# Editing a nanobody against a Chloroflexia antibiotic biosynthesis monooxygenase

The surface that this nanobody covers on antibiotic biosynthesis monooxygenase, from a Chloroflexia bacterium, runs from a helix through a loop and into a strand. It mixes polar and charged side chains with nonpolar methionine, isoleucine and proline.

Target sequence: MYVRIVRGQPQPEQAEELARRWKEYAAPRLNSAPGFRHGYLSVERTTNRVAGVTVWDNKPGEAVDQTMREFGQQVQDIIAVPPVIEDYEVLAEA

Starting nanobody sequence: QVQLVETGGGLVQPGGSLRLSCTASGFTISKYLNTWYRQAPGKQRELVAVININPGRTNYTDSVRGRFTISRDNTKNMVYLQMNSLKPEDTAVYYCNVFLSFSWGQGTQVTVSS

In silico complex, binder last:
């Protein structure tokens, strides 16, 4: 089981708009992707930094990366800091 | 073939200026958010500057804000980084990239030394 963390920063006051587009475009594609379990898009309000967290049965591959690129193109206009993507193997679950 | 080539690096004294160029071939650079990154020896690659598909929207890492300027020339399919008031801590290999690309070019070396 793997966790993907995607951290970035939208333009000022655009975190809610990013979340709205994530719910419209990314969430349905994630929900239909093989091995997808859960996903969240979260914000730290002081810095306006966002984190997308998704949980997978297996390490995310090219199909997931392509979905992310397609979503990225949908939201390029409201991005200030491009995301950093990290994949972690789950060692323990509560 | 999609390619990005960085040029314009060199050796410069503190307080000096350099202009880096990023030449895109095989695609239209203005359709993507464009970035400059840098990597100093023994450090992780870090974001330096961003220019959005809307060219009025730019962003910079704090250590370069006010000294560096990112710009794009759509007719030449090029992105630039104007670097002023250079400091020794700006010494790094500089890379340009496009949003969500995982492919890096060779970069261009910038060395700032007294």
């Amino acid at each position: 089981m793997y966790v993907r963390i995607v951290r970035g920063q939208p333009q000022p006051e655009q975190a809610e708009e990013l979340a709205r587009r994530w719910k419209e475009y990314a969430a349905p594609r994630l929900n239909s992707a093989p091995g997808f379990r859960h996903g969240y898009l979260s914000v730290e309000r002081t810095t306006n930094r966002v984190a997308g967290v998704t949980v997978w049965d297996n390490k995310p591959g090219e199909a997931v990366d392509q979905t992310m690129r397609e979503f990225g193109q949908q939201v390029q206009d409201i991005i200030a800091v491009p995301p950093v993507i990290e994949d972690y193997e789950v060692l323990a679950e509560a | 073939q999609v390619q990005l080539v960085e040029t314009g690096g060199g050796l410069v004294q503190p307080g000096g200026s350099l202009r880096l160029s990023c030449t895109a071939s095989g695609f239209t650079i203005s359709k993507y958010l464009n970035t400059w990154y840098r990597q100093a020896p023994g450090k992780q690659r870090e974001l330096v500057a961003v220019i959005n598909i809307n060219p009025g929207r730019t962003n910079y890492t704090d250590s370069v804000r006010g000294r560096f300027t990112i710009s794009r020339d759509n007719t030449k399919n090029m992105v630039y980084l104007q670097m002023n008031s250079l400091k020794p801590e700006d010494t790094a290999v500089y890379y340009c990239n496009v949003f969500l690309s995982f492919s890096w070019g060779q970069g261009t070396q910038v060395t700032v030394s007294s």

All structures and outcomes here come from computation, and none has been measured experimentally. Residues are numbered sequentially along each chain, not by an antibody scheme. Every edit is in the binder, whose three binding loops are CDR1, CDR2 and CDR3, and each trial starts from the best design so far.

## The binding loops around target Gln76 and Asp77

Trial 1 changes Lys31 to Thr, Asn52 to Arg and Ser101 to Asp. The Lys31 backbone hydrogen-bonds to target Gln76, Asn52 bonds to the target backbone at Gln76 and Ile79, and Ser101 has no steady partner. In this model, the edits appear to leave the binder far worse at binding the target. No reliable pose emerges. A long arginine may be unable to reproduce asparagine's close-range bonds, although its effect is not isolated.

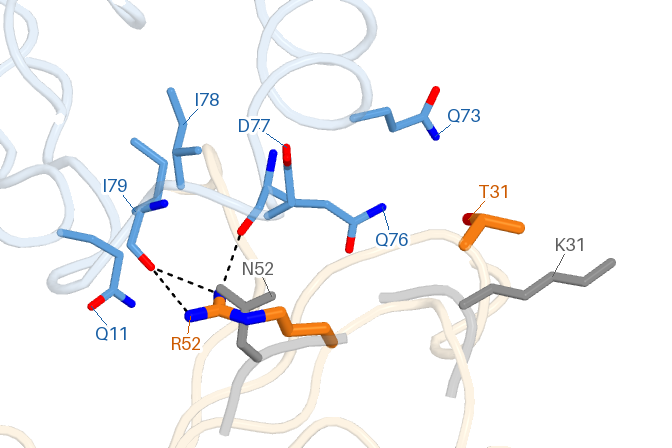
Asn52 to Arg and Lys31 to Thr near target Gln76, Asp77 and Ile79, with old side chains gray, new ones orange and target residues blue. Each close-up shows one of several predicted models, with close polar atoms joined by dashes; a bond that most other predictions lack is treated as absent in the text.

Trial 2 combines Tyr32 to Trp, Arg57 to Val and Leu100 to Ile. Tyr32 grazes target Gln73 and Gln76, Arg57 rests on target Gln11 and bonds to the Asp77 backbone, and Leu100 lies against target Met68, Arg69 and Pro83. The edits have about no net effect on predicted binding and are not kept. Trp32 meets target Arg69 and Gln73, Val57 loses the hydrogen bond, and Ile100 trades target Pro83 for Ile85. Gains and losses may cancel.

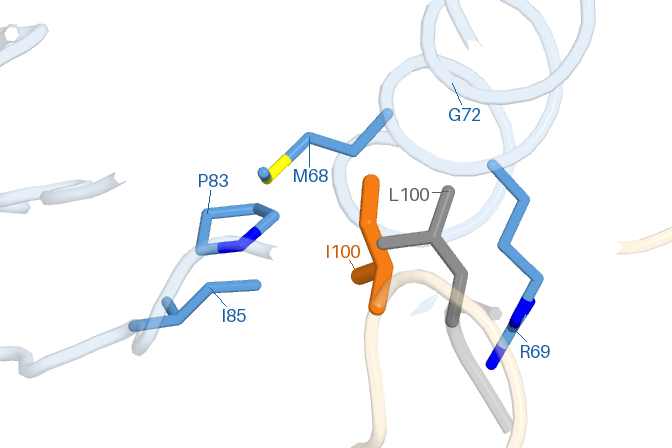
Leu100 to Ile among target Met68, Arg69, Pro83 and Ile85.

Trial 3 changes Leu33 to Gly, Asn59 to Asp and Leu100 to Pro. Leu33 touches target Ile79 and bonds through its backbone to Gln76, Asn59 brushes target Ala80 and Val81, and Leu100 sits against the target helix. Under this variant, interaction with the target is expected to be strongly disfavoured. Its placement is uncertain. Glycine loosens a backbone and proline constrains it, so either could distort a loop while removing a leucine contact.

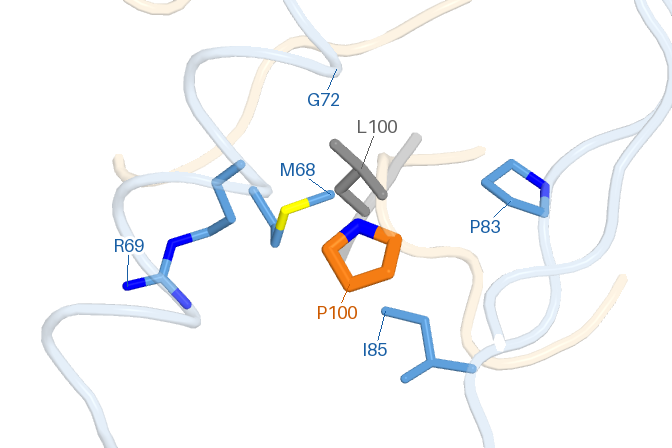
Leu100 to Pro beside target Met68, Arg69 and Pro83.

Trial 4 makes one edit, Ile53 to Phe, at a CDR2 position resting on target Gln76 and Asp77. Judged against the best design so far, the variant's predicted hold is far looser. Its contacts cannot be assigned with confidence. The larger ring may be hard to accommodate with the rest of this particular binder unchanged.

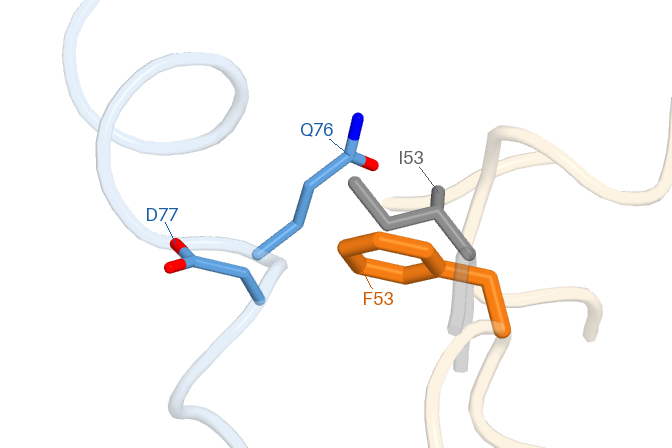
Ile53 to Phe next to target Gln76 and Asp77.

Trial 5 changes Lys31 to His, Val50 to Tyr and Asn52 to Tyr. Val50 touches target Pro82, while Lys31 and Asn52 hydrogen-bond to the target loop. In the model, these edits appear to make the nanobody a poorer binder. No dependable pose results, and one possible reason is that two bulky tyrosines crowd a loop previously met by small side chains.

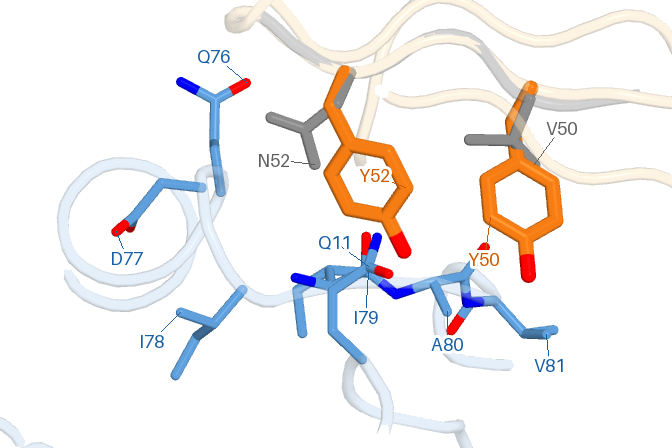
Asn52 to Tyr and Val50 to Tyr, laid onto the earlier design's pose, near target Gln76 through Val81.

Trial 6 combines Tyr32 to Trp, Asn52 to Tyr and Leu100 to Tyr. The old residues respectively skim target Gln73, bond to the target loop's backbone and contact target Met68, Arg69 and Pro83. The combination weakens predicted binding, so the starting design stays. The new contacts are unresolved. Because Trp32 also appears in the neutral trial 2, the two new tyrosines are the likelier causes.

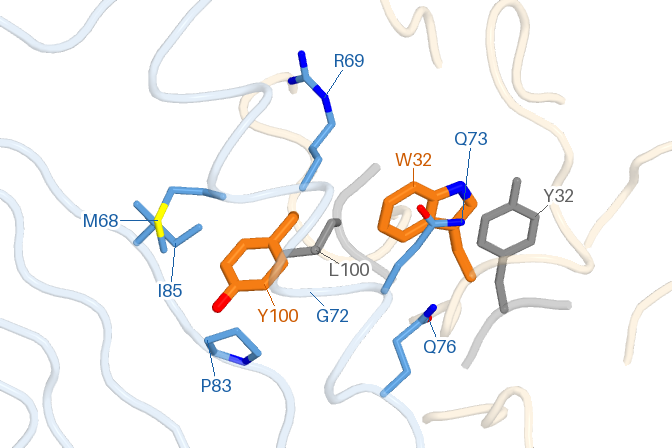
Leu100 to Tyr and Tyr32 to Trp with target Met68, Arg69, Gln73 and Pro83.

## CDR3 and the target helix

Trial 7 changes only Ser101 to Asn, at a position with no lasting target contact. Under this variant, interaction with the target is predicted to be favoured, and Asn101 is carried forward. The asparagine has no steady partner in this structure either, so the contacts do not explain the gain.

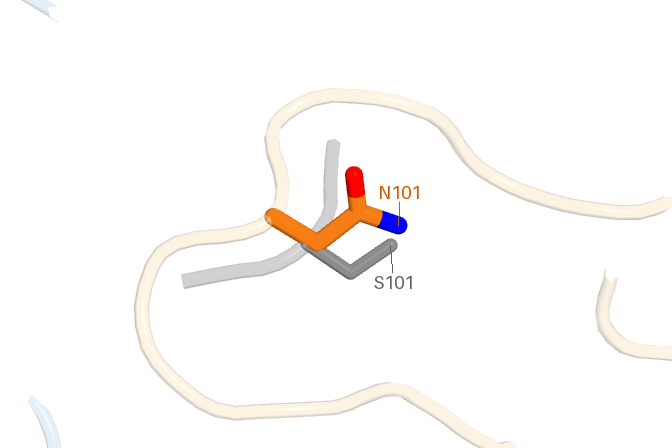
Ser101 to Asn, with no target residue near enough to be drawn.

Trial 8 changes Leu100 to Phe, replacing the side chain that meets target Met68, Arg69 and Pro83. Against the best design so far, the modelled hold on the target is looser. The variant has no well-defined pose. Both residues are hydrophobic, which suggests that shape matters here and that a rigid ring fits less well than a branched aliphatic chain.

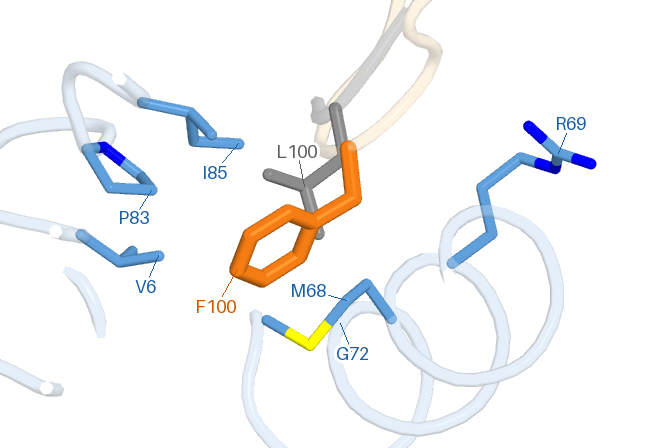
Leu100 to Phe among target Val6, Met68, Arg69, Pro83 and Ile85.

Trial 9 combines Arg57 to Gly, Asn59 to Asp and Leu100 to Tyr. In the starting structure, Arg57 bonds to target Asp77, Asn59 lightly touches the target loop and Leu100 meets the helix. In this model, the binder appears far less able to bind. It cannot be placed reliably. Loss of the arginine contacts may compound the cost of a ring at binder position 100.

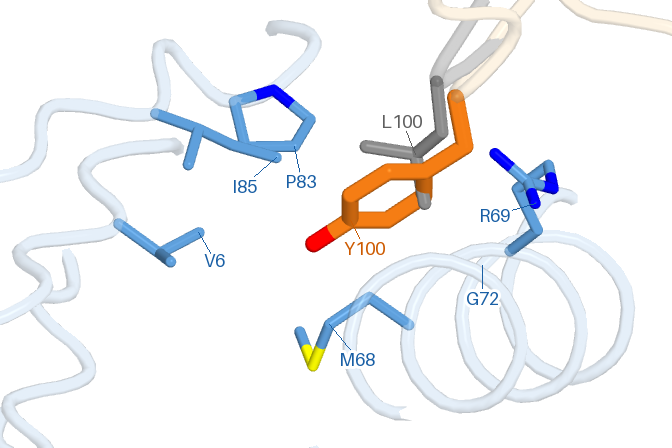
Leu100 to Tyr near target Val6, Met68, Arg69 and Pro83.

Trial 10 changes Tyr32 to Glu, Thr35 to Trp and Leu100 to Pro. Tyr32 and Thr35 only graze the target, the latter at Pro82, whereas Leu100 lies between its helix and Pro83. The edits greatly weaken computed binding. No clear pose remains. Proline may bend CDR3 unfavourably, and tryptophan may be too large to replace threonine.

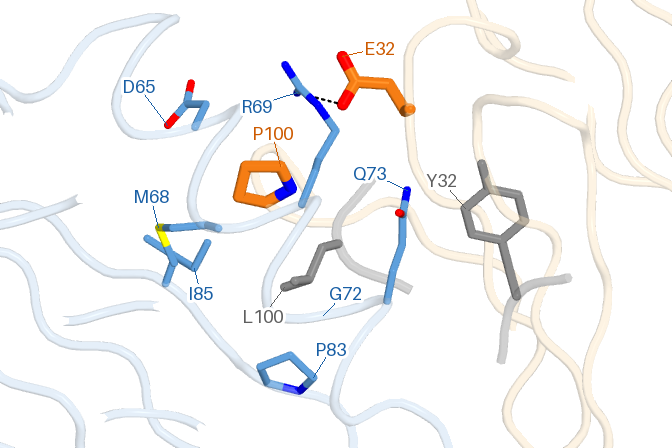
Leu100 to Pro and Tyr32 to Glu near target Met68, Arg69, Gln73 and Pro83.

Trial 11 changes Arg57 to Gln, Asn59 to Gly and Phe102 to Leu. The first two positions border the target loop, and Phe102 covers target Asp65, Met68 and Ile85. With these edits, interaction is expected to be disfavoured. The pose is too uncertain for contacts to explain the loss, and no edit can be singled out.

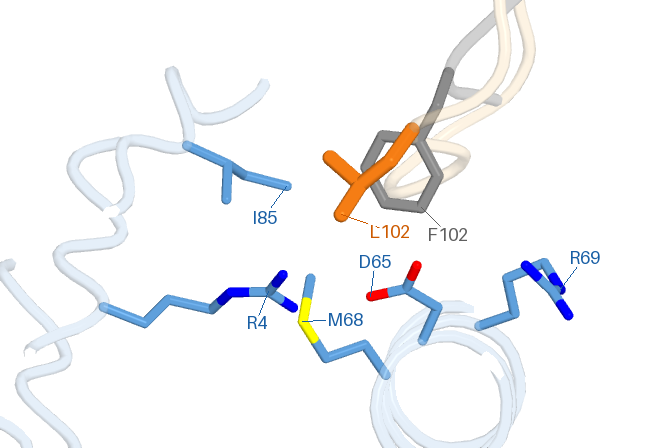
Phe102 to Leu beside target Asp65, Met68 and Ile85.

Trial 12 makes the single edit Leu100 to Asp, again at the contact with target Met68, Arg69 and Pro83. Compared with the best design so far, the predicted hold is looser. Asp100 keeps only the contact with target Arg69. Even beside that positive residue, a short, negatively charged side chain apparently cannot make up for leucine's nonpolar packing.

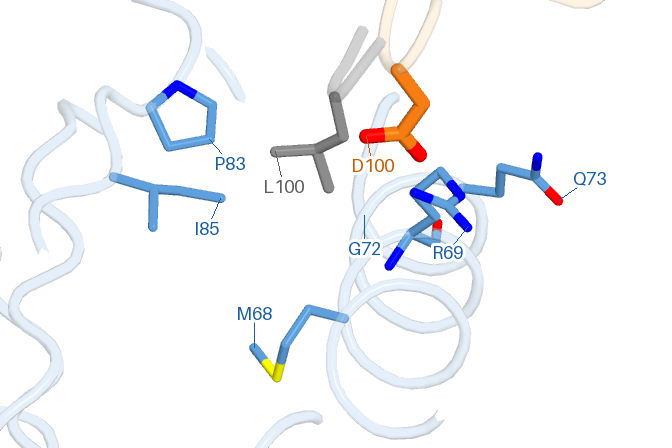
Leu100 to Asp with target Met68, Arg69 and Pro83.

## The span from target Arg69 to Ile85

Trial 13 combines Leu33 to Thr, Ile53 to Phe and Phe102 to Ala. Leu33 contacts target Gln76 and Ile79, Ile53 meets target Gln76 and Asp77, and Phe102 rests on target Asp65, Met68 and Ile85. In this model, the edits appear to leave the binder better at binding, and all three are kept.

Thr33 retains the backbone bond to target Gln76, Phe53 meets the same partners as isoleucine, and Ala102 still touches target Asp65 and Ile85. Binder Val2 and Tyr32 gain contact with target Arg69, and binder Thr35 with target Pro82. Meanwhile, binder Leu47 leaves target Pro82, and binder Asn52 loses its hydrogen bonds. Since Phe53 alone fares badly in trial 4, its effect seems to depend on context: the smaller residues at 33 and 102, or the inherited Asn101, may let the binder settle differently.

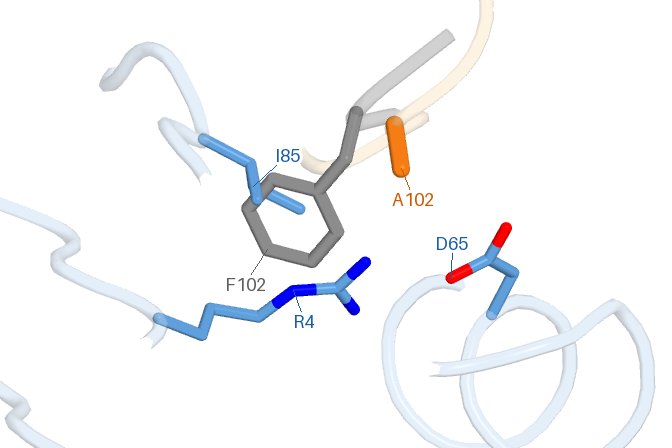
Phe102 to Ala, with the old binder laid onto the new pose, near target Arg4, Asp65 and Ile85.

Trial 14 changes Lys31 to Asp, Gly56 to Ser and Leu100 to Phe. The Lys31 backbone bonds to target Gln76, Gly56 has no steady contact, and Leu100 now touches target Met68, Gly72, Pro83 and Ile85. The edits sharply weaken predicted binding. No trustworthy pose emerges. Phe100 is a plausible contributor given trial 8, though the charge reversal at binder position 31 may also matter.

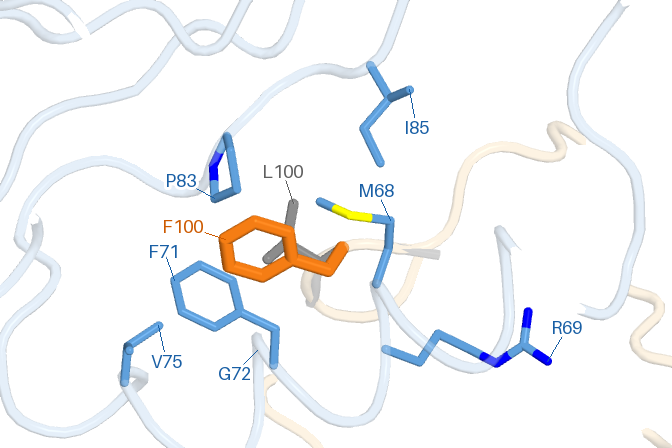
Leu100 to Phe among target Met68, Phe71, Gly72, Pro83 and Ile85.

Trial 15 changes Tyr32 to Trp, Phe53 to Glu and Asn101 to Asp. Tyr32 now hydrogen-bonds to target Gln73 and Asn101 to target Arg69, while Phe53 lies on target Gln76 and Asp77. Under this variant, interaction is predicted to be heavily disfavoured. Its contacts are uncertain, but Glu53 could be repelled by target Asp77, and the other edits may disturb existing hydrogen bonds.

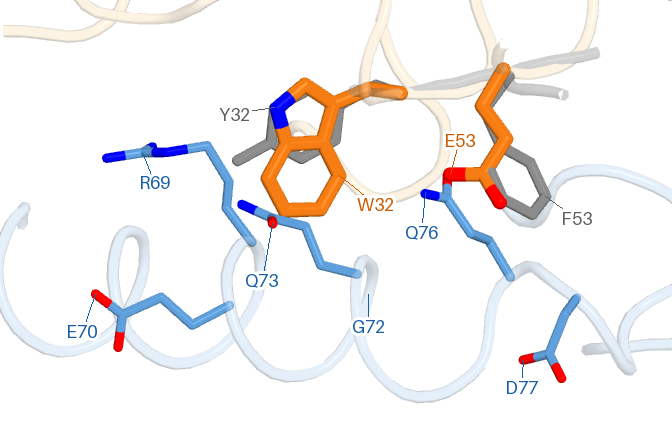
Tyr32 to Trp and Phe53 to Glu, laid onto the earlier design's pose, near target Arg69, Gln73, Gln76 and Asp77.

Trial 16 combines Tyr32 to Ser, Asn54 to Lys and Phe99 to Met. Tyr32 contacts target Arg69 and Gln73, Asn54 has no steady partner, and Phe99 spans target Gly72, Gln76, Ile79, Pro82 and Pro83. Judged against the best design so far, the modelled hold is firmer, and the edits are kept. Met99 preserves the phenylalanine's contacts, Ser32 only brushes target Gln76, Lys54 finds no regular partner, and binder Gln1 reaches target Glu62. Flexible methionine may fit the patch more easily, but the gain belongs to the edits as a group.

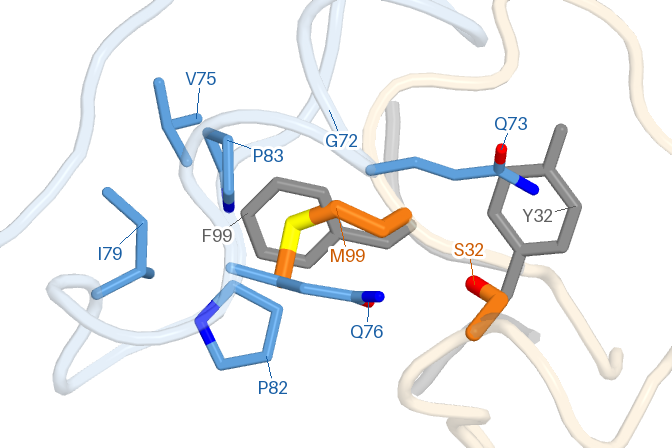
Phe99 to Met and Tyr32 to Ser with target Gly72, Gln73, Gln76, Ile79 and Pro82.

## The whole interface

The overall best design comes from trial 16 and carries Tyr32 to Ser, Leu33 to Thr, Ile53 to Phe, Asn54 to Lys, Phe99 to Met, Ser101 to Asn and Phe102 to Ala. It is predicted to bind far better than the starting design, with moderate confidence in the modelled interface.

Final sequence: QVQLVETGGGLVQPGGSLRLSCTASGFTISKSTNTWYRQAPGKQRELVAVINFKPGRTNYTDSVRGRFTISRDNTKNMVYLQMNSLKPEDTAVYYCNVMLNASWGQGTQVTVSS

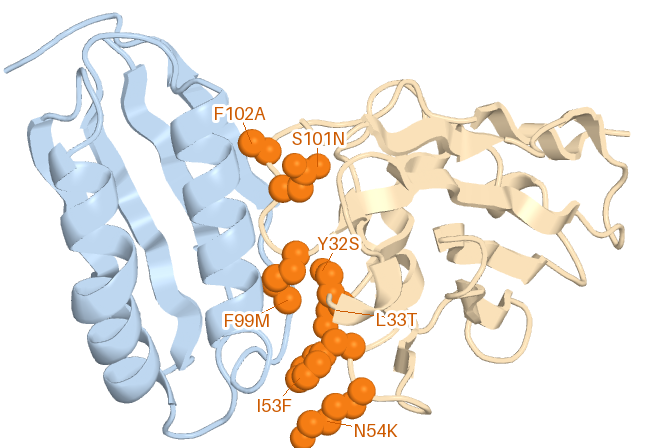
The whole final complex, with the target pale blue, the binder pale orange and side chains that differ from the start as orange spheres.

The predictions favour a nonpolar centre in CDR3. Binder Met99 covers the patch around target Ile79, Pro82 and Pro83, while binder Leu100 meets target Met68, Phe71, Gly72, Pro83 and Ile85. Position 100 suits a branched aliphatic residue: isoleucine is tolerated in one combination, whereas every variant with phenylalanine, tyrosine, proline or aspartate there fares worse.

Around that centre, the favoured binder offers backbone hydrogen bonds from positions 31 and 33 to target Gln76, and a neutral polar Asn101 that ultimately bonds to target Arg69. Compact Thr35 and Val50 meet target Pro82. Binder position 53 stays hydrophobic, with phenylalanine favoured only in designs that also carry Thr33, Asn101 and a small Ala102. The predictions argue against bulky replacements at binder positions 35, 50 and 52 and an acidic residue facing target Asp77, although that evidence comes only from combined edits.